# Minibinder mutations against a Bacteroidota acetyltransferase

The target is an acetyltransferase from Bacteroidota.

Target sequence: MVTPFSIQIQLENSQVRLIPVQQDDFERLYAVAKDPRVWEQHPNKNRFERSVFENFFEGALLSKGAYLIQDKHSNEILGSTRFYNYNADEKAIFIGYTFYGTKTWGQGINPQVKKMMLDYVFDHVDIVYFHVGNTNERSKKAMEKLGAKKVRLEEVAYHGEPNRINVLYAIRKEAYRDR

Starting binder: MKALVRLLSNTKAELDFVDPEDEENPVEVIWMFVDPDDTREQLAAHIERLGRQAFPDFTSHEFVPPR

Co-folded model of the target and the binder:
Amino acid sequence: MVTPFSIQIQLENSQVRLIPVQQDDFERLYAVAKDPRVWEQHPNKNRFERSVFENFFEGALLSKGAYLIQDKHSNEILGSTRFYNYNADEKAIFIGYTFYGTKTWGQGINPQVKKMMLDYVFDHVDIVYFHVGNTNERSKKAMEKLGAKKVRLEEVAYHGEPNRINVLYAIRKEAYRDR
Amino acid sequence: MKALVRLLSNTKAELDFVDPEDEENPVEVIWMFVDPDDTREQLAAHIERLGRQAFPDFTSHEFVPPR
């Protein structure tokens, strides 16, 4: 995937840092991902298995838009997120493949991460899309609170994994900036 | 629940899920991947699998002309 702007630039605020994923980050990220509770609401609940996570991580590297999410105080890895599937005709990009270790849940981290990514990417795109698993009610509510609107359901291919039905959500630049 | 299937291209289909008694008002719309090398039987099987995944009360599908 080639973009006319960088999706490998470090982003940060006062509490967290988003660092582009590199080949040698596997073990640090897998230390978070190996907890099966992380994946309960995700399309593939088996991503805690090392061989399955190897395929997930390969997809992260190939995307060239994947980030480690790091706590700035402790330097701990909190999880990962990703820009992917840039579409030049729409000036659109996806955010997804987001997961956090369970101790990060409920700490207000994900809204900050989304804000950093949206603030950056809306200088370059007009639309941000999200895929949310059709049965993931928690993430559906999070999308609604973020101001994303349902577009449709669609079958989604995941790198090295079976296709799954997802809800396609969109945030338009103008709606985001008028909040 | 019945799916009205529109082939959008050789790799994409739109499935409009309807009550058989009210086909003009879809309950849900799903875009499905189509393998261009699939036989008609394989395509139908894929549609049936996706329909059952989406709706427990899925019963049938019907191909309809593009819009």
């Amino acid at each position: 995937m080639v973009t006319p702007f960088s999706i490998q630039i470090q982003l940060e605020n006062s509490q967290v840092r988003l660092i582009p994923v590199q080949q040698d980050d596997f073990e640090r990220l897998y230390a978070v991902a190996k907890d099966p509770r992380v994946w309960e609401q995700h399309p593939n609940k088996n991503r805690f298995e090392r061989s399955v996570f190897e395929n997930f991580f390969e997809g992260a590297l190939l995307s060239k838009g994947a980030y480690l999410i790091q706590d700035k105080h402790s330097n701990e890895i909190l999880g990962s997120t990703r820009f992917y599937n840039y579409n030049a005709d729409e000036k659109a990009i996806f955010i997804g493949y987001t997961f956090y270790g369970t101790k990060t849940w409920g700490q207000g981290i994900n809204p900050q991460v989304k804000k950093m990514m949206l603030d950056y990417v809306f200088d370059h795109v007009d639309i941000v899309y999200f895929h949310v698993g059709n049965t993931n009610e928690r993430s559906k509510k999070a999308m609604e609170k973020l101001g994303a609107k349902k577009v449709r359901l669609e079958e989604v291919a995941y790198h090295g994994e079976p296709n799954r039905i997802n809800v396609l959500y969109a945030i338009r630049k103008e709606a985001y900036r008028d909040r | 629940m019945k799916a009205l299937v529109r082939l959008l291209s050789n790799t994409k289909a739109e499935l409009d899920f309807v009550d058989p008694e009210d086909e003009e008002n879809p309950v849900e719309v799903i875009w499905m991947f189509v393998d261009p090398d699939d036989t008609r039987e394989q395509l139908a099987a894929h549609i049936e699998r996706l329909g059952r995944q989406a709706f427990p009360d899925f019963t049938s599908h019907e191909f309809v002309p593009p819009r």

Nothing here is measured in a laboratory: every structure and outcome is a computed prediction.

## His46Tyr

Should His46Tyr, in the binder's first helix, be considered a gain-of-binding mutation?

Result: No, it is predicted to lose binding. Neither this design nor the starting binder can be placed reliably on the target, so contacts cannot explain the loss. The starting binder remains the template, the best design so far, on which the next is built.

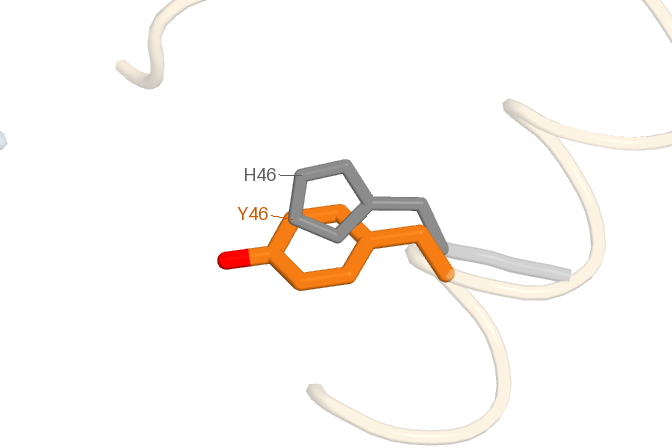
His46Tyr, with the old binder laid onto the new pose, the old side chain gray and the new one orange; target residues, blue in close-ups, are too distant to be drawn. Here and below, any dashes link polar atoms that lie close in one sampled model; the text follows the consensus of the predictions, so the two can differ.

## Ile30Thr, Phe33Ile and Ala54Gln

How does a design with Ile30Thr and Phe33Ile in the binder's third strand, plus Ala54Gln in the helix, compare with the template?

Result: It probably underperforms the template, which stays. Two nonpolar side chains become polar and an aromatic ring is removed, but the binding position is uncertain and no single mutation can be blamed.

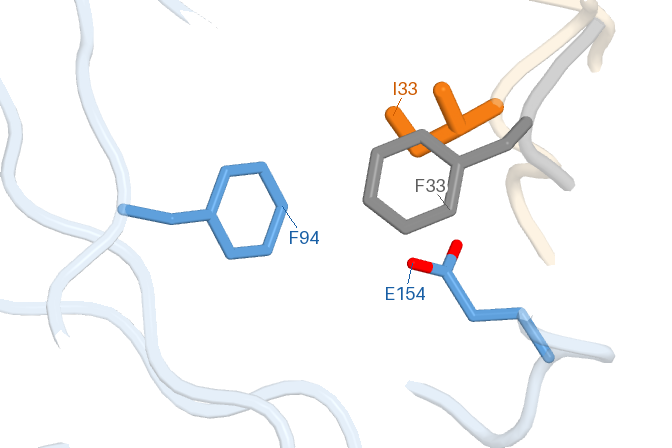
Phe33Ile with target Phe94 and Glu154, the old binder laid onto the new pose.

## Met32Tyr, Leu50Ile and Gln53Val

Do Met32Tyr in the third strand and Leu50Ile and Gln53Val in the helix bring about stronger binding?

Result: No, predicted binding weakens, and the template stays. Isoleucine and valine branch close to the backbone, which may suit the helix poorly, but there are no dependable contacts to interpret.

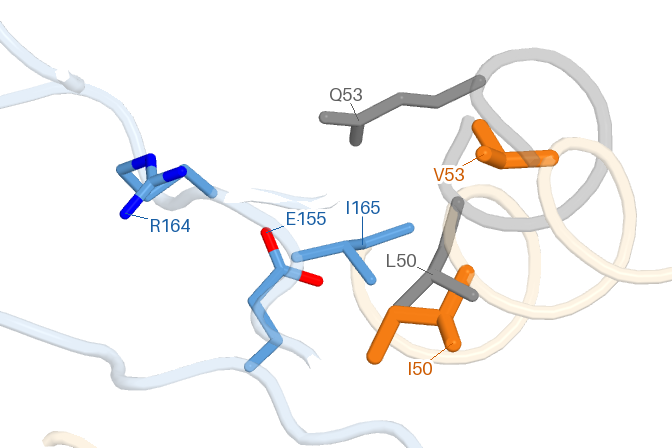
Leu50Ile and Gln53Val with target Glu155, Arg164 and Ile165.

## Leu50Phe

After Leu50Phe, does the binder attach to the target better than before?

Result: No, it is predicted to attach about as before. A larger, aromatic side chain at this helix position leaves the binder's placement unresolved, and the mutation is not kept.

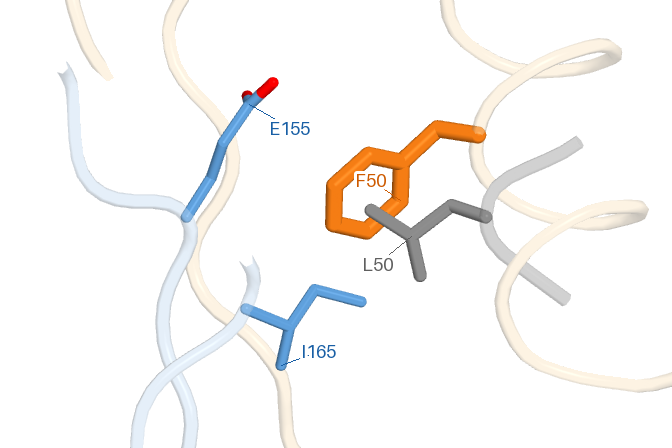
Leu50Phe with target Glu155 and Ile165.

## Phe33Tyr

If we introduce Phe33Tyr, should we expect the binder to improve?

Result: No, expect no meaningful change. Tyrosine keeps the ring at this strand position and adds a hydroxyl. Neither version docks convincingly, and the template is unchanged.

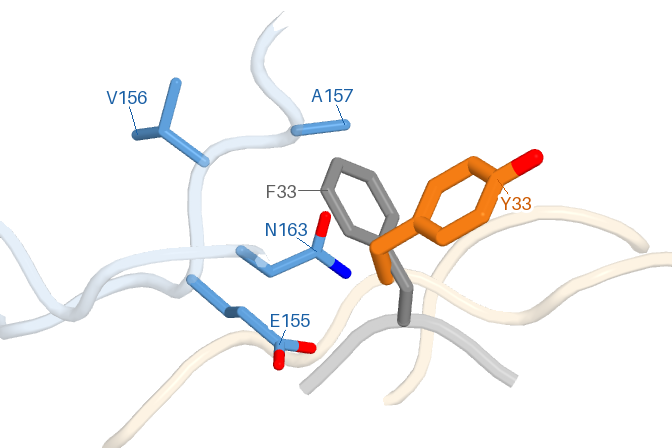
Phe33Tyr with target Glu155, Val156, Ala157 and Asn163.

## Ile30Ala, Phe33Gln and His46Met

Relative to the template, is the design with Ile30Ala, Phe33Gln and His46Met a tighter or a looser binder?

Result: Looser, by prediction, so it is set aside. The strand gives up hydrophobic bulk and the helix loses a hydrogen-bonding ring. Without a trustworthy model of the complex, the cause stays open.

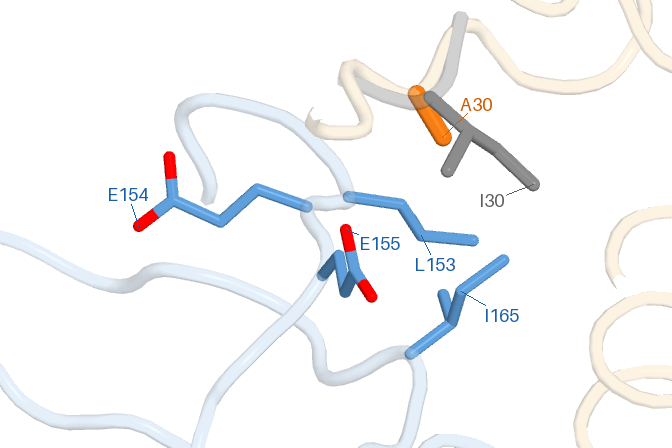
Ile30Ala with target Leu153, Glu154, Glu155 and Ile165.

## Met32Gln

Does Met32Gln count as a gain-of-binding mutation?

Result: No, it is expected to lose binding and is dropped. Contacts remain too uncertain to say why. A polar amide might disturb packing around the binder's third strand.

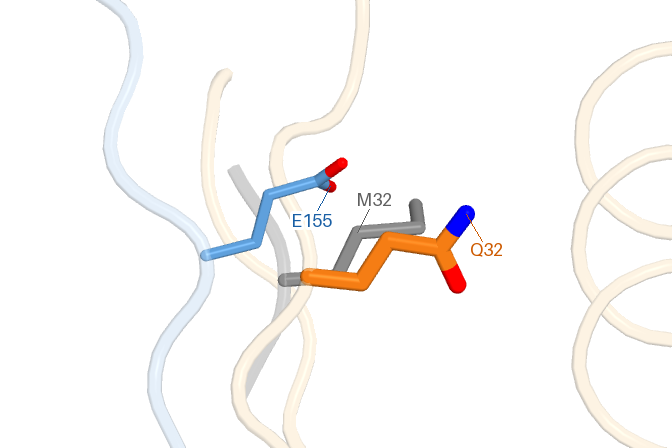
Met32Gln with target Glu155.

## Glu28Tyr

How does Glu28Tyr, in the third strand, affect the binder?

Result: It probably underperforms the template, so Glu28 stays. A negative charge gives way to a neutral ring, but neither design is positioned firmly enough to show what is lost.

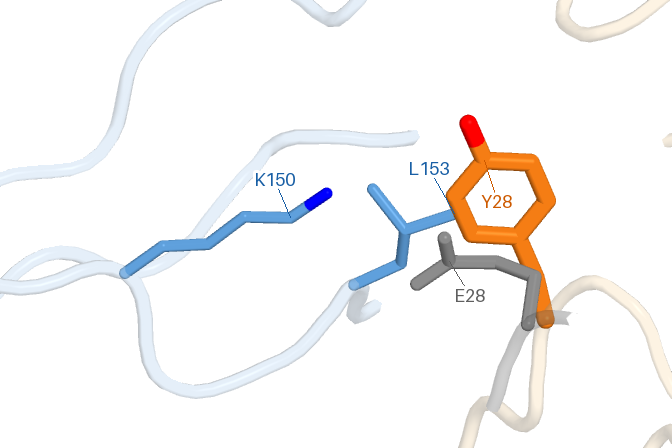
Glu28Tyr with target Lys150 and Leu153.

## Phe33Ile

Does Phe33Ile alone bring about stronger binding than the template's?

Result: Yes, stronger binding is predicted, and this design becomes the template. Where the Phe33 binder has no reliable placement, Ile33 rests against target Glu155, Val156 and Ala157 and makes a backbone hydrogen bond to Glu155.

Isoleucine favors strands, and it may fit better than phenylalanine or tyrosine where the target's strand runs into a loop. Its earlier showing alongside Ile30Thr and Ala54Gln suggests that one or both of those mutations mask its benefit.

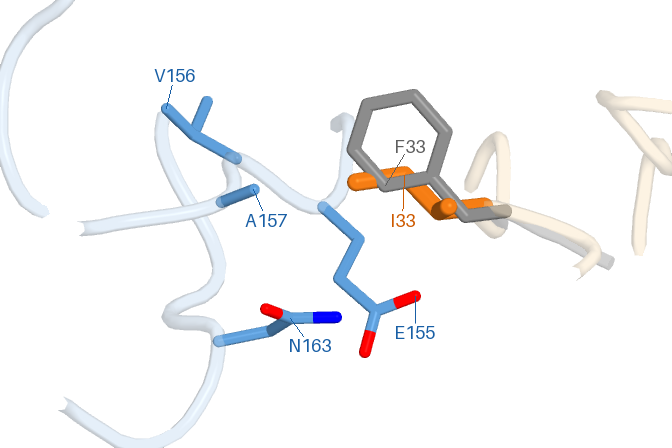
Phe33Ile with target Glu155, Val156, Ala157 and Asn163.

## Ala54Leu

With Ala54Leu in the helix, does the binder attach better?

Result: Yes, it is predicted to attach far better, and the mutation joins the template. Ala54 makes no consistent contact with the target, whereas Leu54 reaches Leu153 and Ile165 on the target's strands. Covering these two hydrophobic side chains plausibly explains the gain.

The binder's strand contacts also shift: Val29 now meets target Arg152 and Ile30 meets target Ile165, while Trp31 stops packing against target Glu154.

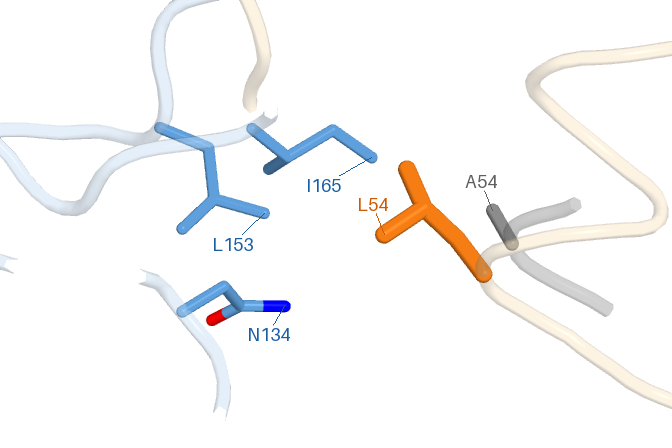
Ala54Leu with target Asn134, Leu153 and Ile165.

## Leu54Ser

Should we expect an improvement from Leu54Ser?

Result: No, expect a large decline, so Leu54 stays. Small, polar serine loses the contacts with target Leu153 and Ile165, supporting the idea that this patch needs nonpolar bulk. Binder Val29 also loses its packing with target Arg152, and Ile30 with target Glu154 and Ile165, although binder Trp31 regains target Glu154.

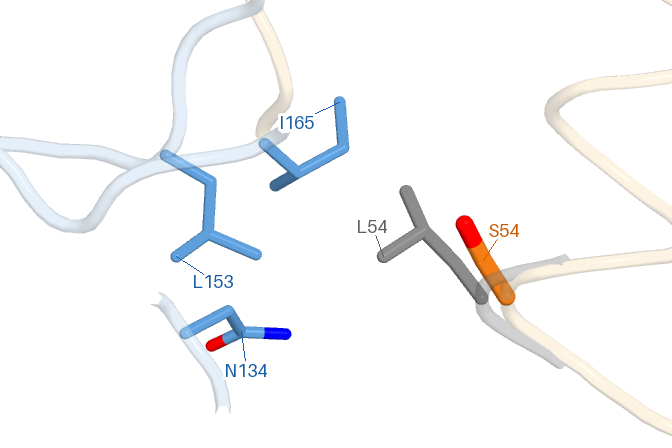
Leu54Ser with target Asn134, Leu153 and Ile165.

## Ile30Leu, Asp38Trp and Gln53Glu

Is the design with Ile30Leu, Asp38Trp and Gln53Glu a tighter or a looser binder than the template?

Result: Tighter, by prediction, and all three mutations are carried forward. Leu30 keeps isoleucine's contacts with target Leu153 and Glu154 but gives up Ile165. Glu53 lies against target Ile165, as glutamine does, and loop position 38 has no lasting target contact with either side chain.

Elsewhere, binder His46 gains packing against target Glu155. That may contribute, but the improvement cannot be assigned to any one mutation.

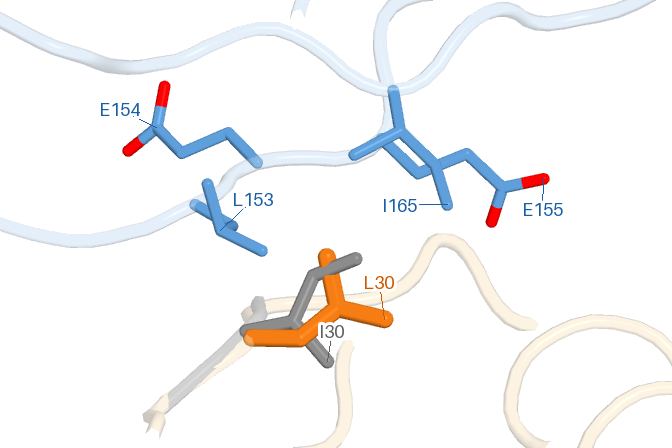
Ile30Leu with target Leu153, Glu154, Glu155 and Ile165.

## Glu28Met

Should Glu28Met be considered a gain-of-binding mutation?

Result: No, predicted binding falls sharply, and the template stays. Glu28 forms a salt bridge with target Lys150 and leans on target Leu153. Methionine keeps the Leu153 contact but has no charge to pair with the lysine, a likely cause of the loss. Packing also disappears between binder His46 and target Glu155, and between binder Glu53 and target Ile165.

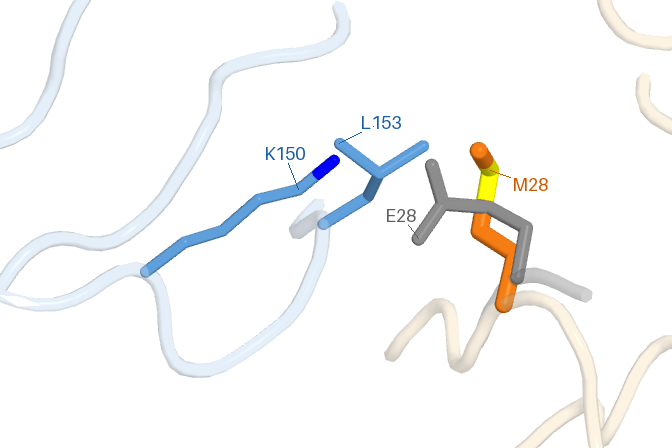
Glu28Met with target Lys150 and Leu153.

## His46Phe

How does His46Phe compare with the template?

Result: It probably underperforms by a wide margin and is not kept. His46 both packs against target Glu155 and hydrogen-bonds to it; with phenylalanine, the binder can no longer be placed with confidence. The new ring has no polar atom to offer the glutamate, so the missing bond may be responsible. The earlier decline with tyrosine suggests that a hydroxyl on a longer ring system is no substitute.

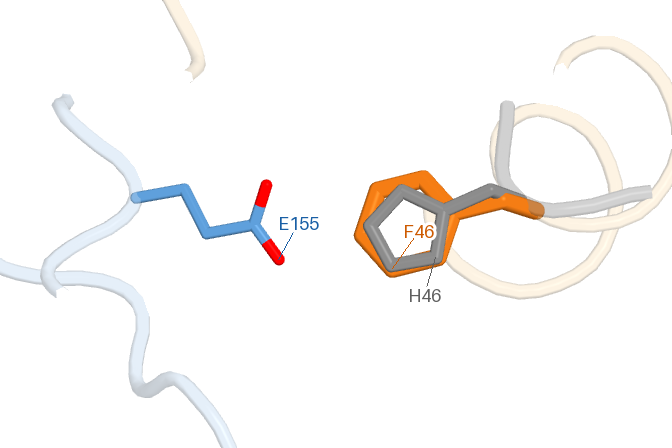
His46Phe with target Glu155, the variant laid onto the template's pose.

## Asp35Asn

Does Asp35Asn bring about stronger binding?

Result: No, predicted binding roughly matches that of the template, which stays. Neither residue engages the target steadily from this binder loop, which may be why removing the charge matters little.

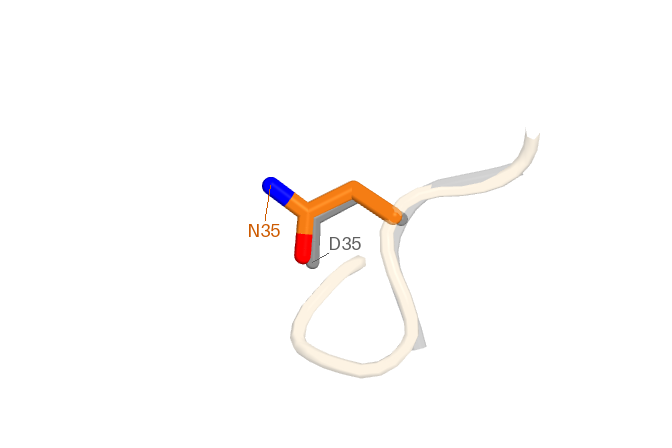
Asp35Asn, with no target residue near enough to be drawn.

## Glu28Tyr on the current template

Does the current template attach better after Glu28Tyr?

Result: No, it is predicted to attach far less well, and Glu28 is retained. Like methionine, tyrosine still touches target Leu153 but forfeits the salt bridge to target Lys150. Binder His46 and Glu53 again lose their packing with target Glu155 and Ile165, respectively. Two different neutral side chains giving the same pattern points to charge as the important feature.

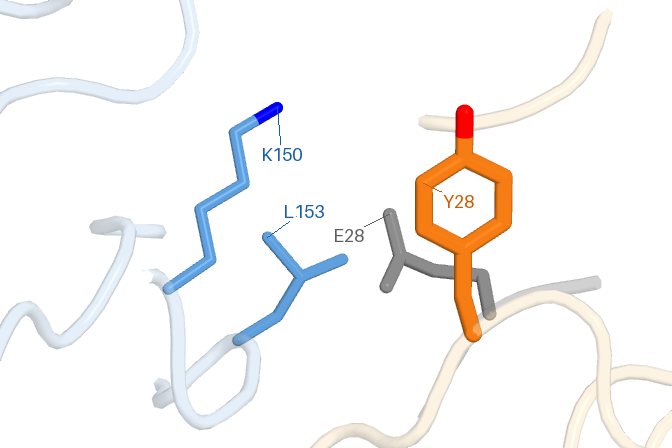
Glu28Tyr with target Lys150 and Leu153.

## The best design

The highest-ranked design carries Ile30Leu, Phe33Ile, Asp38Trp, Gln53Glu and Ala54Leu. It is predicted to bind far better than the starting binder, and its interface is modelled with confidence.

Final sequence: MKALVRLLSNTKAELDFVDPEDEENPVEVLWMIVDPDWTREQLAAHIERLGRELFPDFTSHEFVPPR

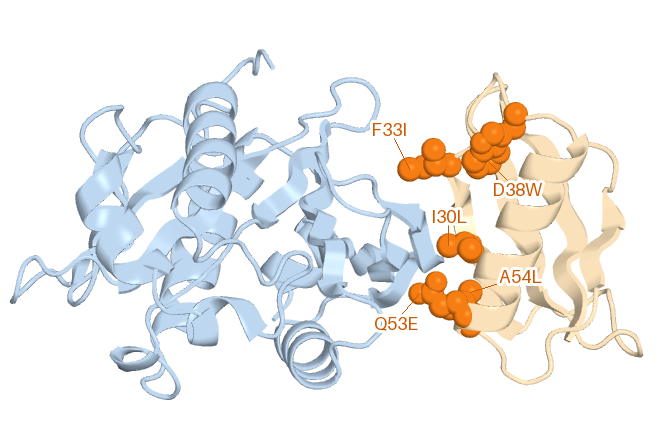
The whole final complex, with the target pale blue, the binder pale orange and side chains that differ from the start as orange spheres.

## What this target wants from a binder

The predictions favor a binder strand paired with the target's strand. Binder Val29 makes a backbone-to-backbone hydrogen bond with target Leu153, Trp31 does so with target Leu153 and Glu155, and both pack against target Arg152. Binder Leu30 lies against target Leu153 and Glu154. At binder position 33, branched, aliphatic isoleucine is preferred to an aromatic ring.

From the binder's helix, they favor a sizeable hydrophobic side chain, Leu54, over target Leu153 and Ile165, with binder Leu50 and Glu53 also touching Ile165. Two polar pairs complete the interface: an acid at binder position 28 for target Lys150, and histidine at binder position 46 for target Glu155.

The predictions argue against neutral replacements for binder Glu28, phenylalanine or tyrosine at position 46, and small side chains such as alanine or serine at position 54. Hydrophobic bulk is favored where it covers the target's nonpolar patch, and is best avoided where it displaces the partner of a charged target residue.